# Design review: a minibinder against a bacterial ParB/Sulfiredoxin domain-containing protein

Target sequence: MIEEIENIKYGNLETAMEYCKRNRTEEWIQQFLRCDGHNVALADGLLIEERFYTGIVQFDITLLHNIKEGAPEYLSKKDDIDYFFSIVDEMVESTAYWNPPPLIIEFRSDNGFYVCDGRHRLEMFRQKNVKAIPAIVWTTGKDDYEKLKEIIKC

Starting binder, 67 residues: SERRRKLSAIKEQLELYVRFAKRQGVDLEDEEVRREYLRRVLEEWGLEVTEEEREELLRAMEEFAQQ

Backbone model:
Amino acid sequence: MIEEIENIKYGNLETAMEYCKRNRTEEWIQQFLRCDGHNVALADGLLIEERFYTGIVQFDITLLHNIKEGAPEYLSKKDDIDYFFSIVDEMVESTAYWNPPPLIIEFRSDNGFYVCDGRHRLEMFRQKNVKAIPAIVWTTGKDDYEKLKEIIKC
Amino acid sequence: SERRRKLSAIKEQLELYVRFAKRQGVDLEDEEVRREYLRRVLEEWGLEVTEEEREELLRAMEEFAQQ
Repeated sequence: MIEEIENIKYGNLETAMEYCKRNRTEEWIQQFLRCDGHNVALADGLLIEERFYTGIVQFDITLLHNIKEGAPEYLSKKDDIDYFFSIVDEMVESTAYWNPPPLIIEFRSDNGFYVCDGRHRLEMFRQKNVKAIPAIVWTTGKDDYEKLKEIIKC
Repeated sequence: SERRRKLSAIKEQLELYVRFAKRQGVDLEDEEVRREYLRRVLEEWGLEVTEEEREELLRAMEEFAQQ
């Protein structure tokens, strides 16, 4: 993770924006998650069925108010929590020379928003009191996508 | 500490695998189903784990399945 910040091909905002401008959003997501992002679980999960993606949006962080601050609640062991925060701390330092890639967020009308990739970036942004964050939001199905567009006006 | 970082990252990814598997109707309440699913995930990643590491991952997977 740390070594990859020094040699990042996909895991930066500029590259994500370039792909999205050319309507290659899903391609960027897949390359990022498999290469620099190291989140093959999400990459594979997205391919199970058809998904609908926004481009990169400036996402209102207050829409994530139901996501608890700090480490994800499914991390219960101290060592796992300590590792989570060590990554956040390293990430904060790296922003002097690196623009983090957009978060990847799921929207479901029955459950709201879930951060599928970027919980470390979310925590960093919360610590910095940032109100709008770069994100790509996805849904499973057109109905949820239309509802999403009404919520975030994209 | 490269090893510990990989195990923590695997746990985070197992949460996502469990999340998607539950949506597909996989019966993760069954221990043998969880063991087979973990075996497939580790094989796909090409990662060999010790017996102790496997049991740690299985315990995490069980916790995720019950959330």

The site on this ParB/Sulfiredoxin domain-containing protein included a helix bearing A41, L42, D44 and I48, the loop before it, and strand residues E106, R108 and Y114. It extended to the target's loop residue Y74 and helical residues D80, Y83 and H120. The binder met this surface mainly through helix 1, with helices 2 and 3 contributing less. All structures here were computed, and every outcome is a prediction drawn from them rather than a measurement.

## 1. E44R

The E44R mutant underperformed the starting baseline by a wide margin in silico. On binder helix 2, E44 had sat near the like-charged target D44, so arginine might have seemed a natural partner. However, the mutant could not be placed reliably on the target, and the old contacts did not explain why.

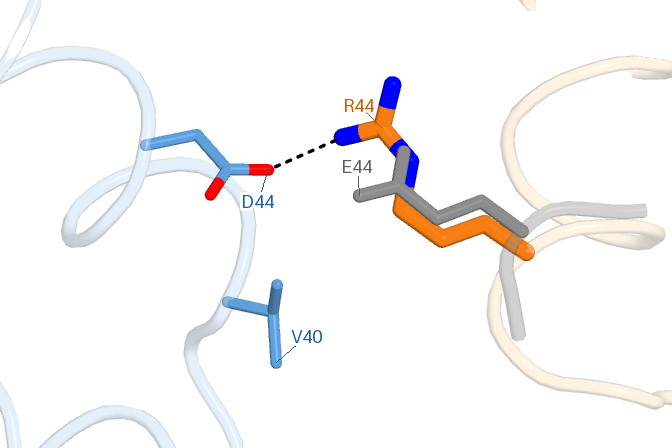
E44R is shown near target V40 and D44, with the old side chain gray, the new one orange and target residues blue. Only one of the repeated predictions is pictured each time, with dashes for its possible hydrogen bonds; the text counts only contacts that most of the models share.

## 2. R19P

R19P fell far below the baseline in silico. The binder's R19 had rested against target Y114, and with proline no dependable binding mode emerged. Proline lacks the backbone amide hydrogen that a helix needs, so it probably distorted helix 1.

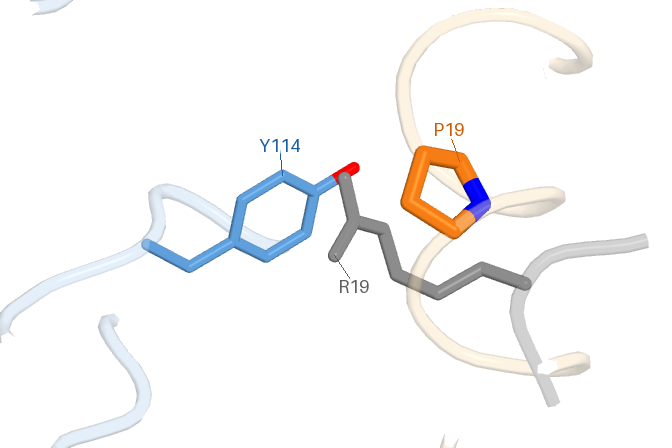
The binder's R19P edit is shown beside target Y114.

## 3. F64Y

F64Y outperformed the baseline in silico and was carried forward. Both rings, projecting from binder helix 3, lay against target Y74. The added hydroxyl may have suited a partly exposed position, but no new contact accounted for the gain.

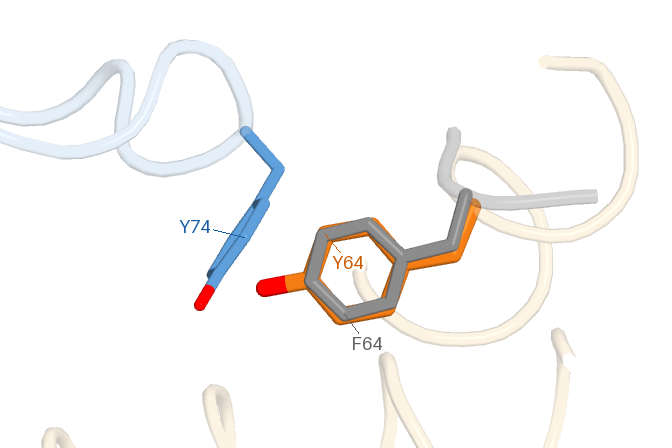
The binder's F64Y edit appears with target Y74.

## 4. Q13S, F20Y and Y64L

Together, Q13S, F20Y and Y64L underperformed heavily in silico, leaving no trustworthy model of the complex. Binder Q13 had hydrogen-bonded to the backbone of target V40 and A41, binder F20 had covered target L42, G45, I48 and W138, and binder Y64 had met target Y74. Serine may have been too short, the hydroxyl awkward in a nonpolar patch, or leucine a poor substitute for a ring; these effects could not be separated.

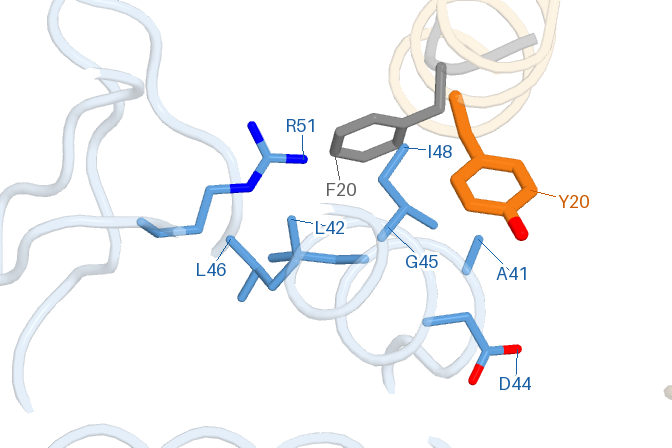
F20Y is shown among target A41, L42, D44, G45, L46, I48 and R51.

## 5. E15L

With E15L, the binder underperformed the baseline in silico. Leucine preserved this helix 1 position's contact with target Y74 but could not hydrogen-bond to target Y114. The binder shifted, gaining contacts with target Y83, H120 and R108 while its Q13 lost the bonds to target V40 and A41. The glutamate may therefore have helped hold the helix in register.

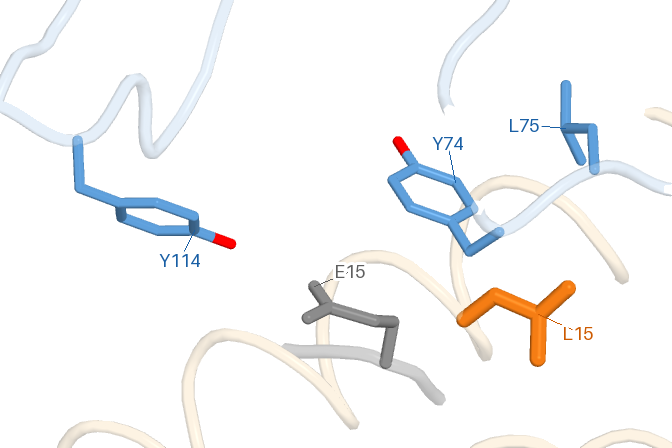
E15L is shown with target Y74, L75 and Y114.

## 6. E12K

E12K greatly underperformed in silico. On binder helix 1, E12 had leaned on target Y74, whereas the lysine mutant had no well-defined placement. The charge reversal may have been unfavorable beside the binder's own K11, though the target contacts offered no clear explanation.

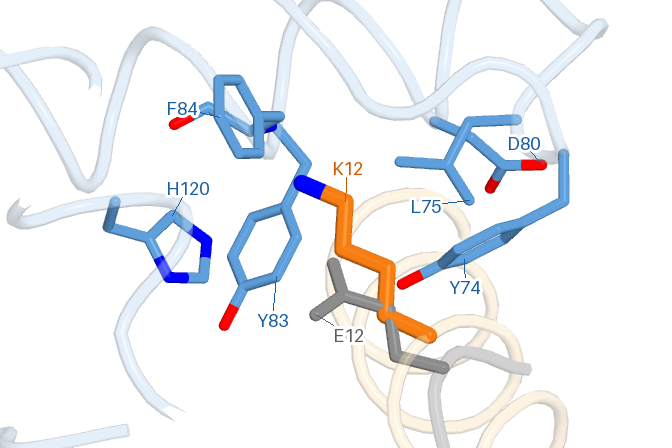
E12K is laid onto the earlier design's pose, with target Y74, L75, D80, Y83, F84 and H120.

## 7. R5F, R23T and R40A

The combination of R5F, R23T and R40A did far worse than the baseline in silico. Binder R5 had touched target Y83, while binder R23 and R40 had formed salt bridges with target E106 and D44, respectively. No convincing complex was predicted without them. Losing so much positive charge against an acidic surface could have been costly, but no single edit could be blamed.

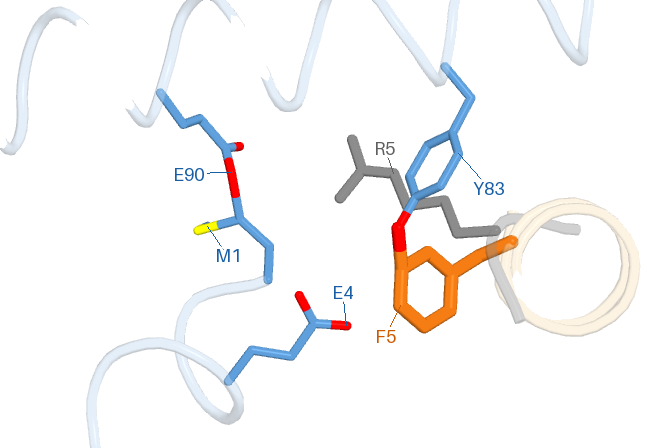
R5F is shown with target M1, E4, Y83 and E90.

## 8. Y17D

Y17D underperformed severely in silico. The tyrosine on binder helix 1 had lain against target A41 and hydrogen-bonded to target D44; the mutant's position on the target was uncertain. Aspartate probably gave up that packing while bringing a negative charge toward D44.

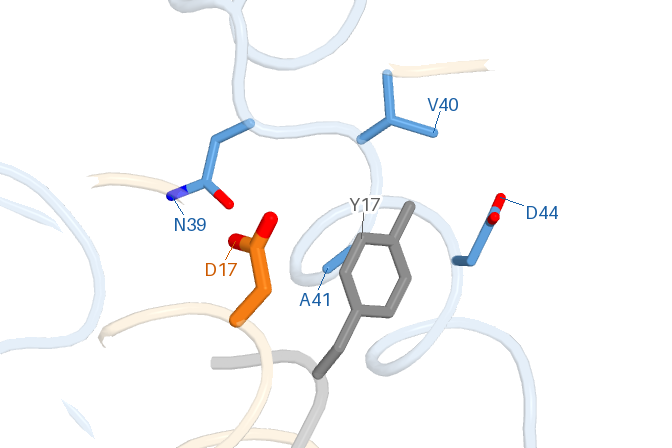
Y17D appears alongside target N39, V40, A41 and D44.

## 9. R23Q

R23Q outperformed the baseline by a large margin in silico and joined F64Y in the new baseline. On binder helix 1, arginine had paired with target E106 but also sat near the positive target R108. Glutamine instead packed against target I48 and hydrogen-bonded to target E49, while binder R19 took over the E106 salt bridge. Relief of crowded positive charge plausibly contributed, although contacts also changed elsewhere along the helix.

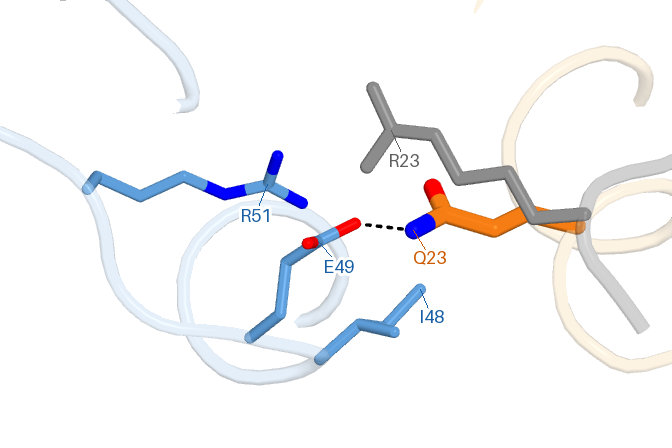
R23Q is shown with target I48, E49 and R51, the old binder laid onto the new pose.

## 10. S8Y

The S8Y mutant outperformed the baseline in silico and replaced it. Serine on binder helix 1 had reached only target Y83. Tyrosine nestled among target L75, Y83, I87 and H120 and hydrogen-bonded to the histidine. It appeared to fill a largely hydrophobic pocket that also offered a polar partner.

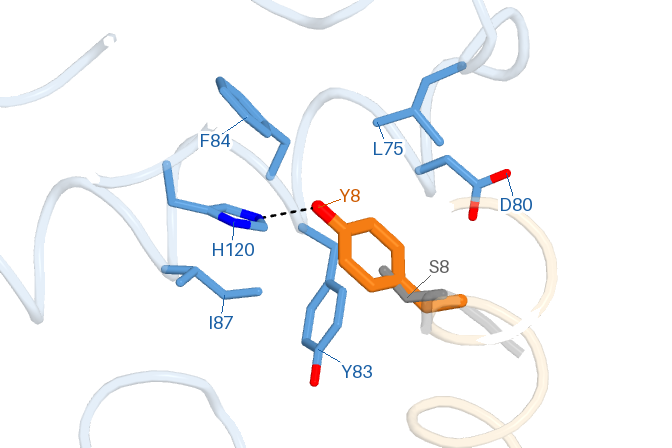
S8Y is shown among target L75, D80, Y83, F84, I87 and H120.

## 11. Q23E

Q23E roughly matched the baseline in silico, so Q23 stayed. Glutamate kept the packing against target I48 and made a salt bridge with target R51, but exchanged the hydrogen bond to target E49 for a like-charge approach. Attraction and repulsion may have cancelled.

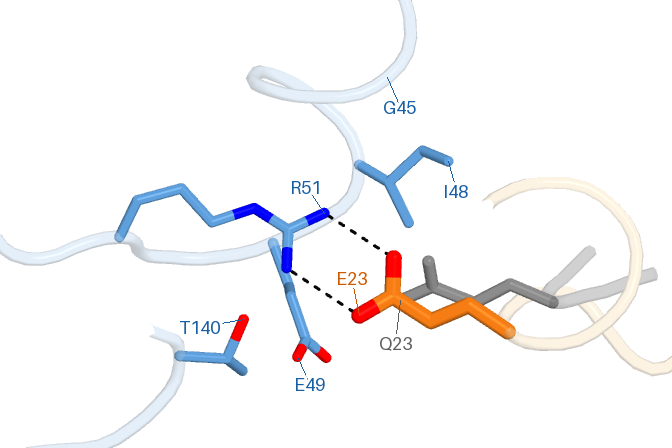
Q23E appears with target G45, I48, E49, R51 and T140.

## 12. E2I

E2I made little difference in silico and was not kept. At the start of binder helix 1, glutamate had only grazed target M1, and isoleucine merely brushed target E4. The position seemed too peripheral to matter much.

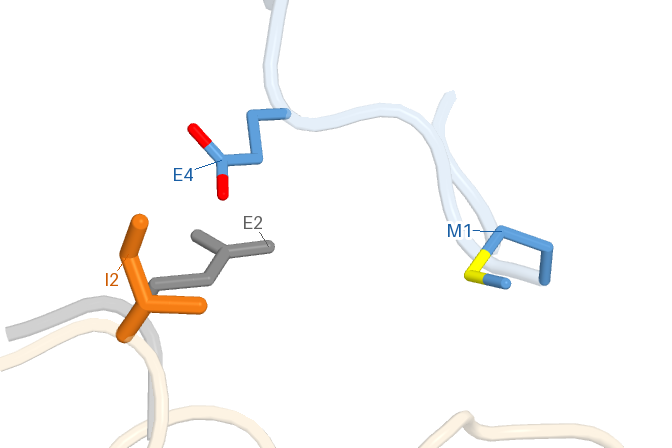
E2I is shown near target M1 and E4.

## 13. L16W

L16W performed about level with the baseline in silico, and leucine was retained. In the middle of binder helix 1, L16 had contacted target L42. Tryptophan also reached target A41, Y114 and C116, hydrogen-bonding to the C116 backbone. There was apparently room for the larger ring, but the contacts did not explain why it brought no advantage.

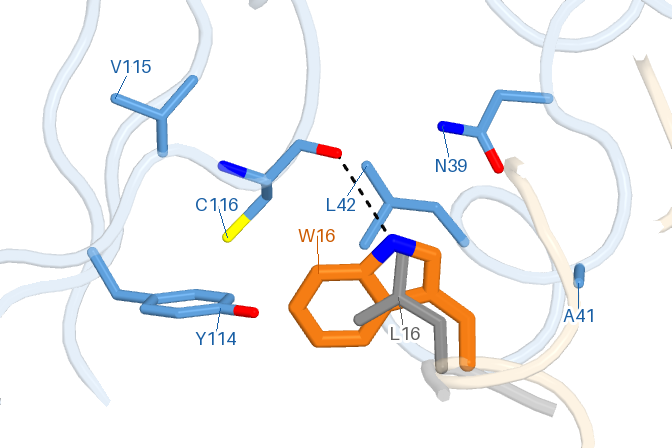
L16W is shown among target N39, A41, L42, Y114, V115 and C116.

## 14. A9L, A60M and Y64F

Combined, A9L, A60M and Y64F outperformed the baseline in silico, and all were carried forward. Neither binder alanine had made a consistent target contact. Binder L9 now lightly touched the target's D36–H38 loop, while M60 and F64 on helix 3 both pressed against target Y74, which binder Y64 had by then only skimmed.

Elsewhere, binder R5 and Q13 gained hydrogen bonds to the backbone of target D36 and G37, respectively, and binder Y8 reached target F84, although binder E12 left Y74. Better nonpolar cover of Y74 was a plausible contributor, but no edit was tested alone in this setting.

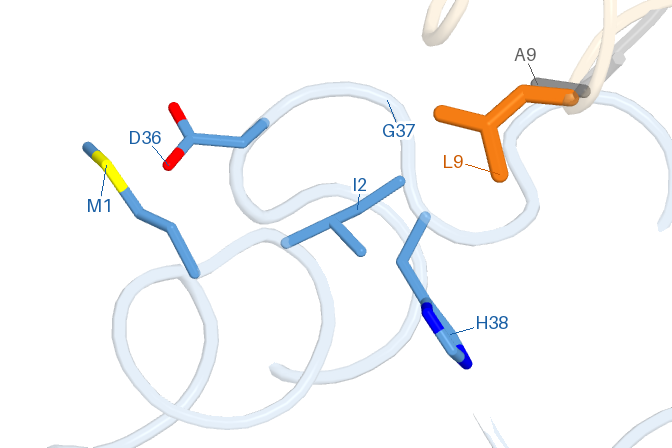
A9L is shown with target M1, I2, D36, G37 and H38.

## 15. R4H, R19K and F20R

The mutant carrying R4H, R19K and F20R underperformed sharply in silico. Binder H4 still met target Y83 but lacked arginine's bond to the target D79 backbone, and binder K19 preserved the salt bridge with target E106. Binder R20 paired with target D44 and kept touching G45 and I48, but lost phenylalanine's contact with target L42. Contacts with target D36 and G37 also disappeared. Placing a charge on the hydrophobic patch was a likely cause, though it was not isolated.

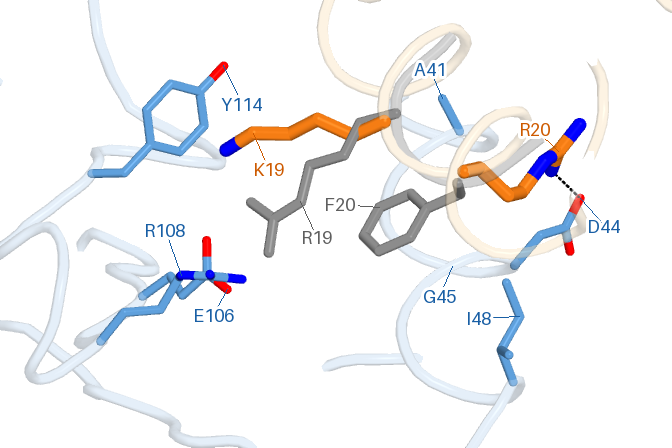
F20R and R19K are shown with target A41, D44, G45, I48, E106, R108 and Y114.

## 16. R19Y

R19Y was on a par with the baseline in silico and was not adopted. Tyrosine replaced the salt bridge to target E106 with a hydrogen bond and packing, and removed a positive charge near target R108. This tolerance suggested that proline's earlier effect came from the backbone more than from the loss of arginine.

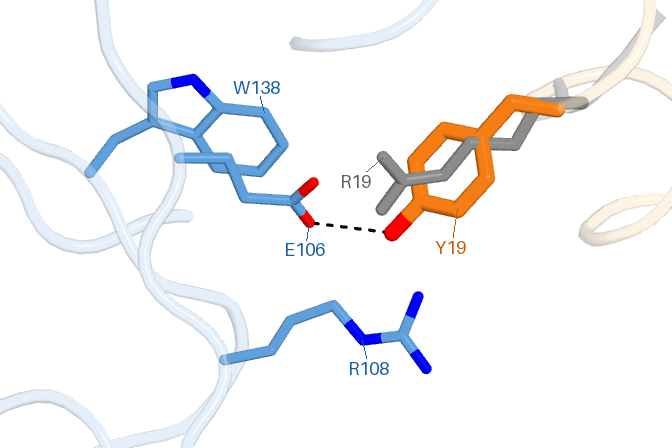
R19Y appears beside target E106, R108 and W138.

## The resulting design and the target's preferences

The best design was mutant 14, which far outperformed the start in silico. It carried S8Y, A9L, R23Q and A60M, with position 64 returned to phenylalanine.

Final binder sequence: SERRRKLYLIKEQLELYVRFAKQQGVDLEDEEVRREYLRRVLEEWGLEVTEEEREELLRMMEEFAQQ

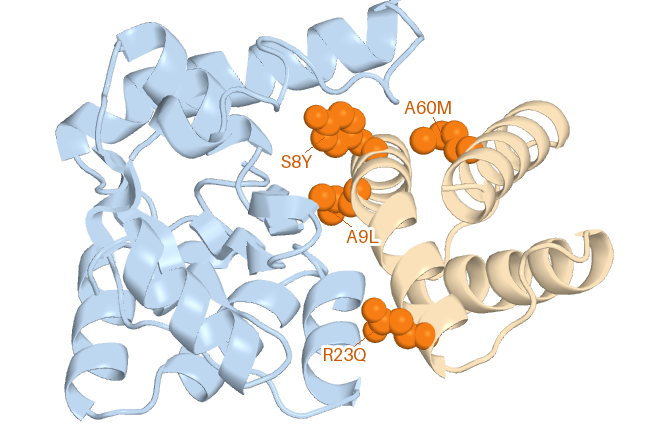
The whole final complex is shown with the target pale blue, the binder pale orange and side chains that differ from the start as orange spheres.

The predictions favored an unbroken helix 1 carrying most of the interface. They preferred tyrosine to serine at binder position 8, in the pocket around target Y83 and H120, and glutamine or glutamate to arginine at position 23, beside target I48. They also supported keeping the binder's E12, its E15 for hydrogen bonding to target Y114, and its Y17 against target A41.

Evidence from combined edits was less specific. It pointed to glutamine at binder position 13 for the target's G37–A41 backbone, phenylalanine at 20 for target L42 and I48, and nonpolar side chains at 60 and 64 around target Y74. Binder positions 2, 16 and 19 accepted isoleucine, tryptophan and tyrosine, respectively, without predicted gain.

The predictions disfavored proline within helix 1, charge reversal at binder positions 12 or 44, leucine at 15, aspartate at 17 and, less certainly, a charged side chain at 20.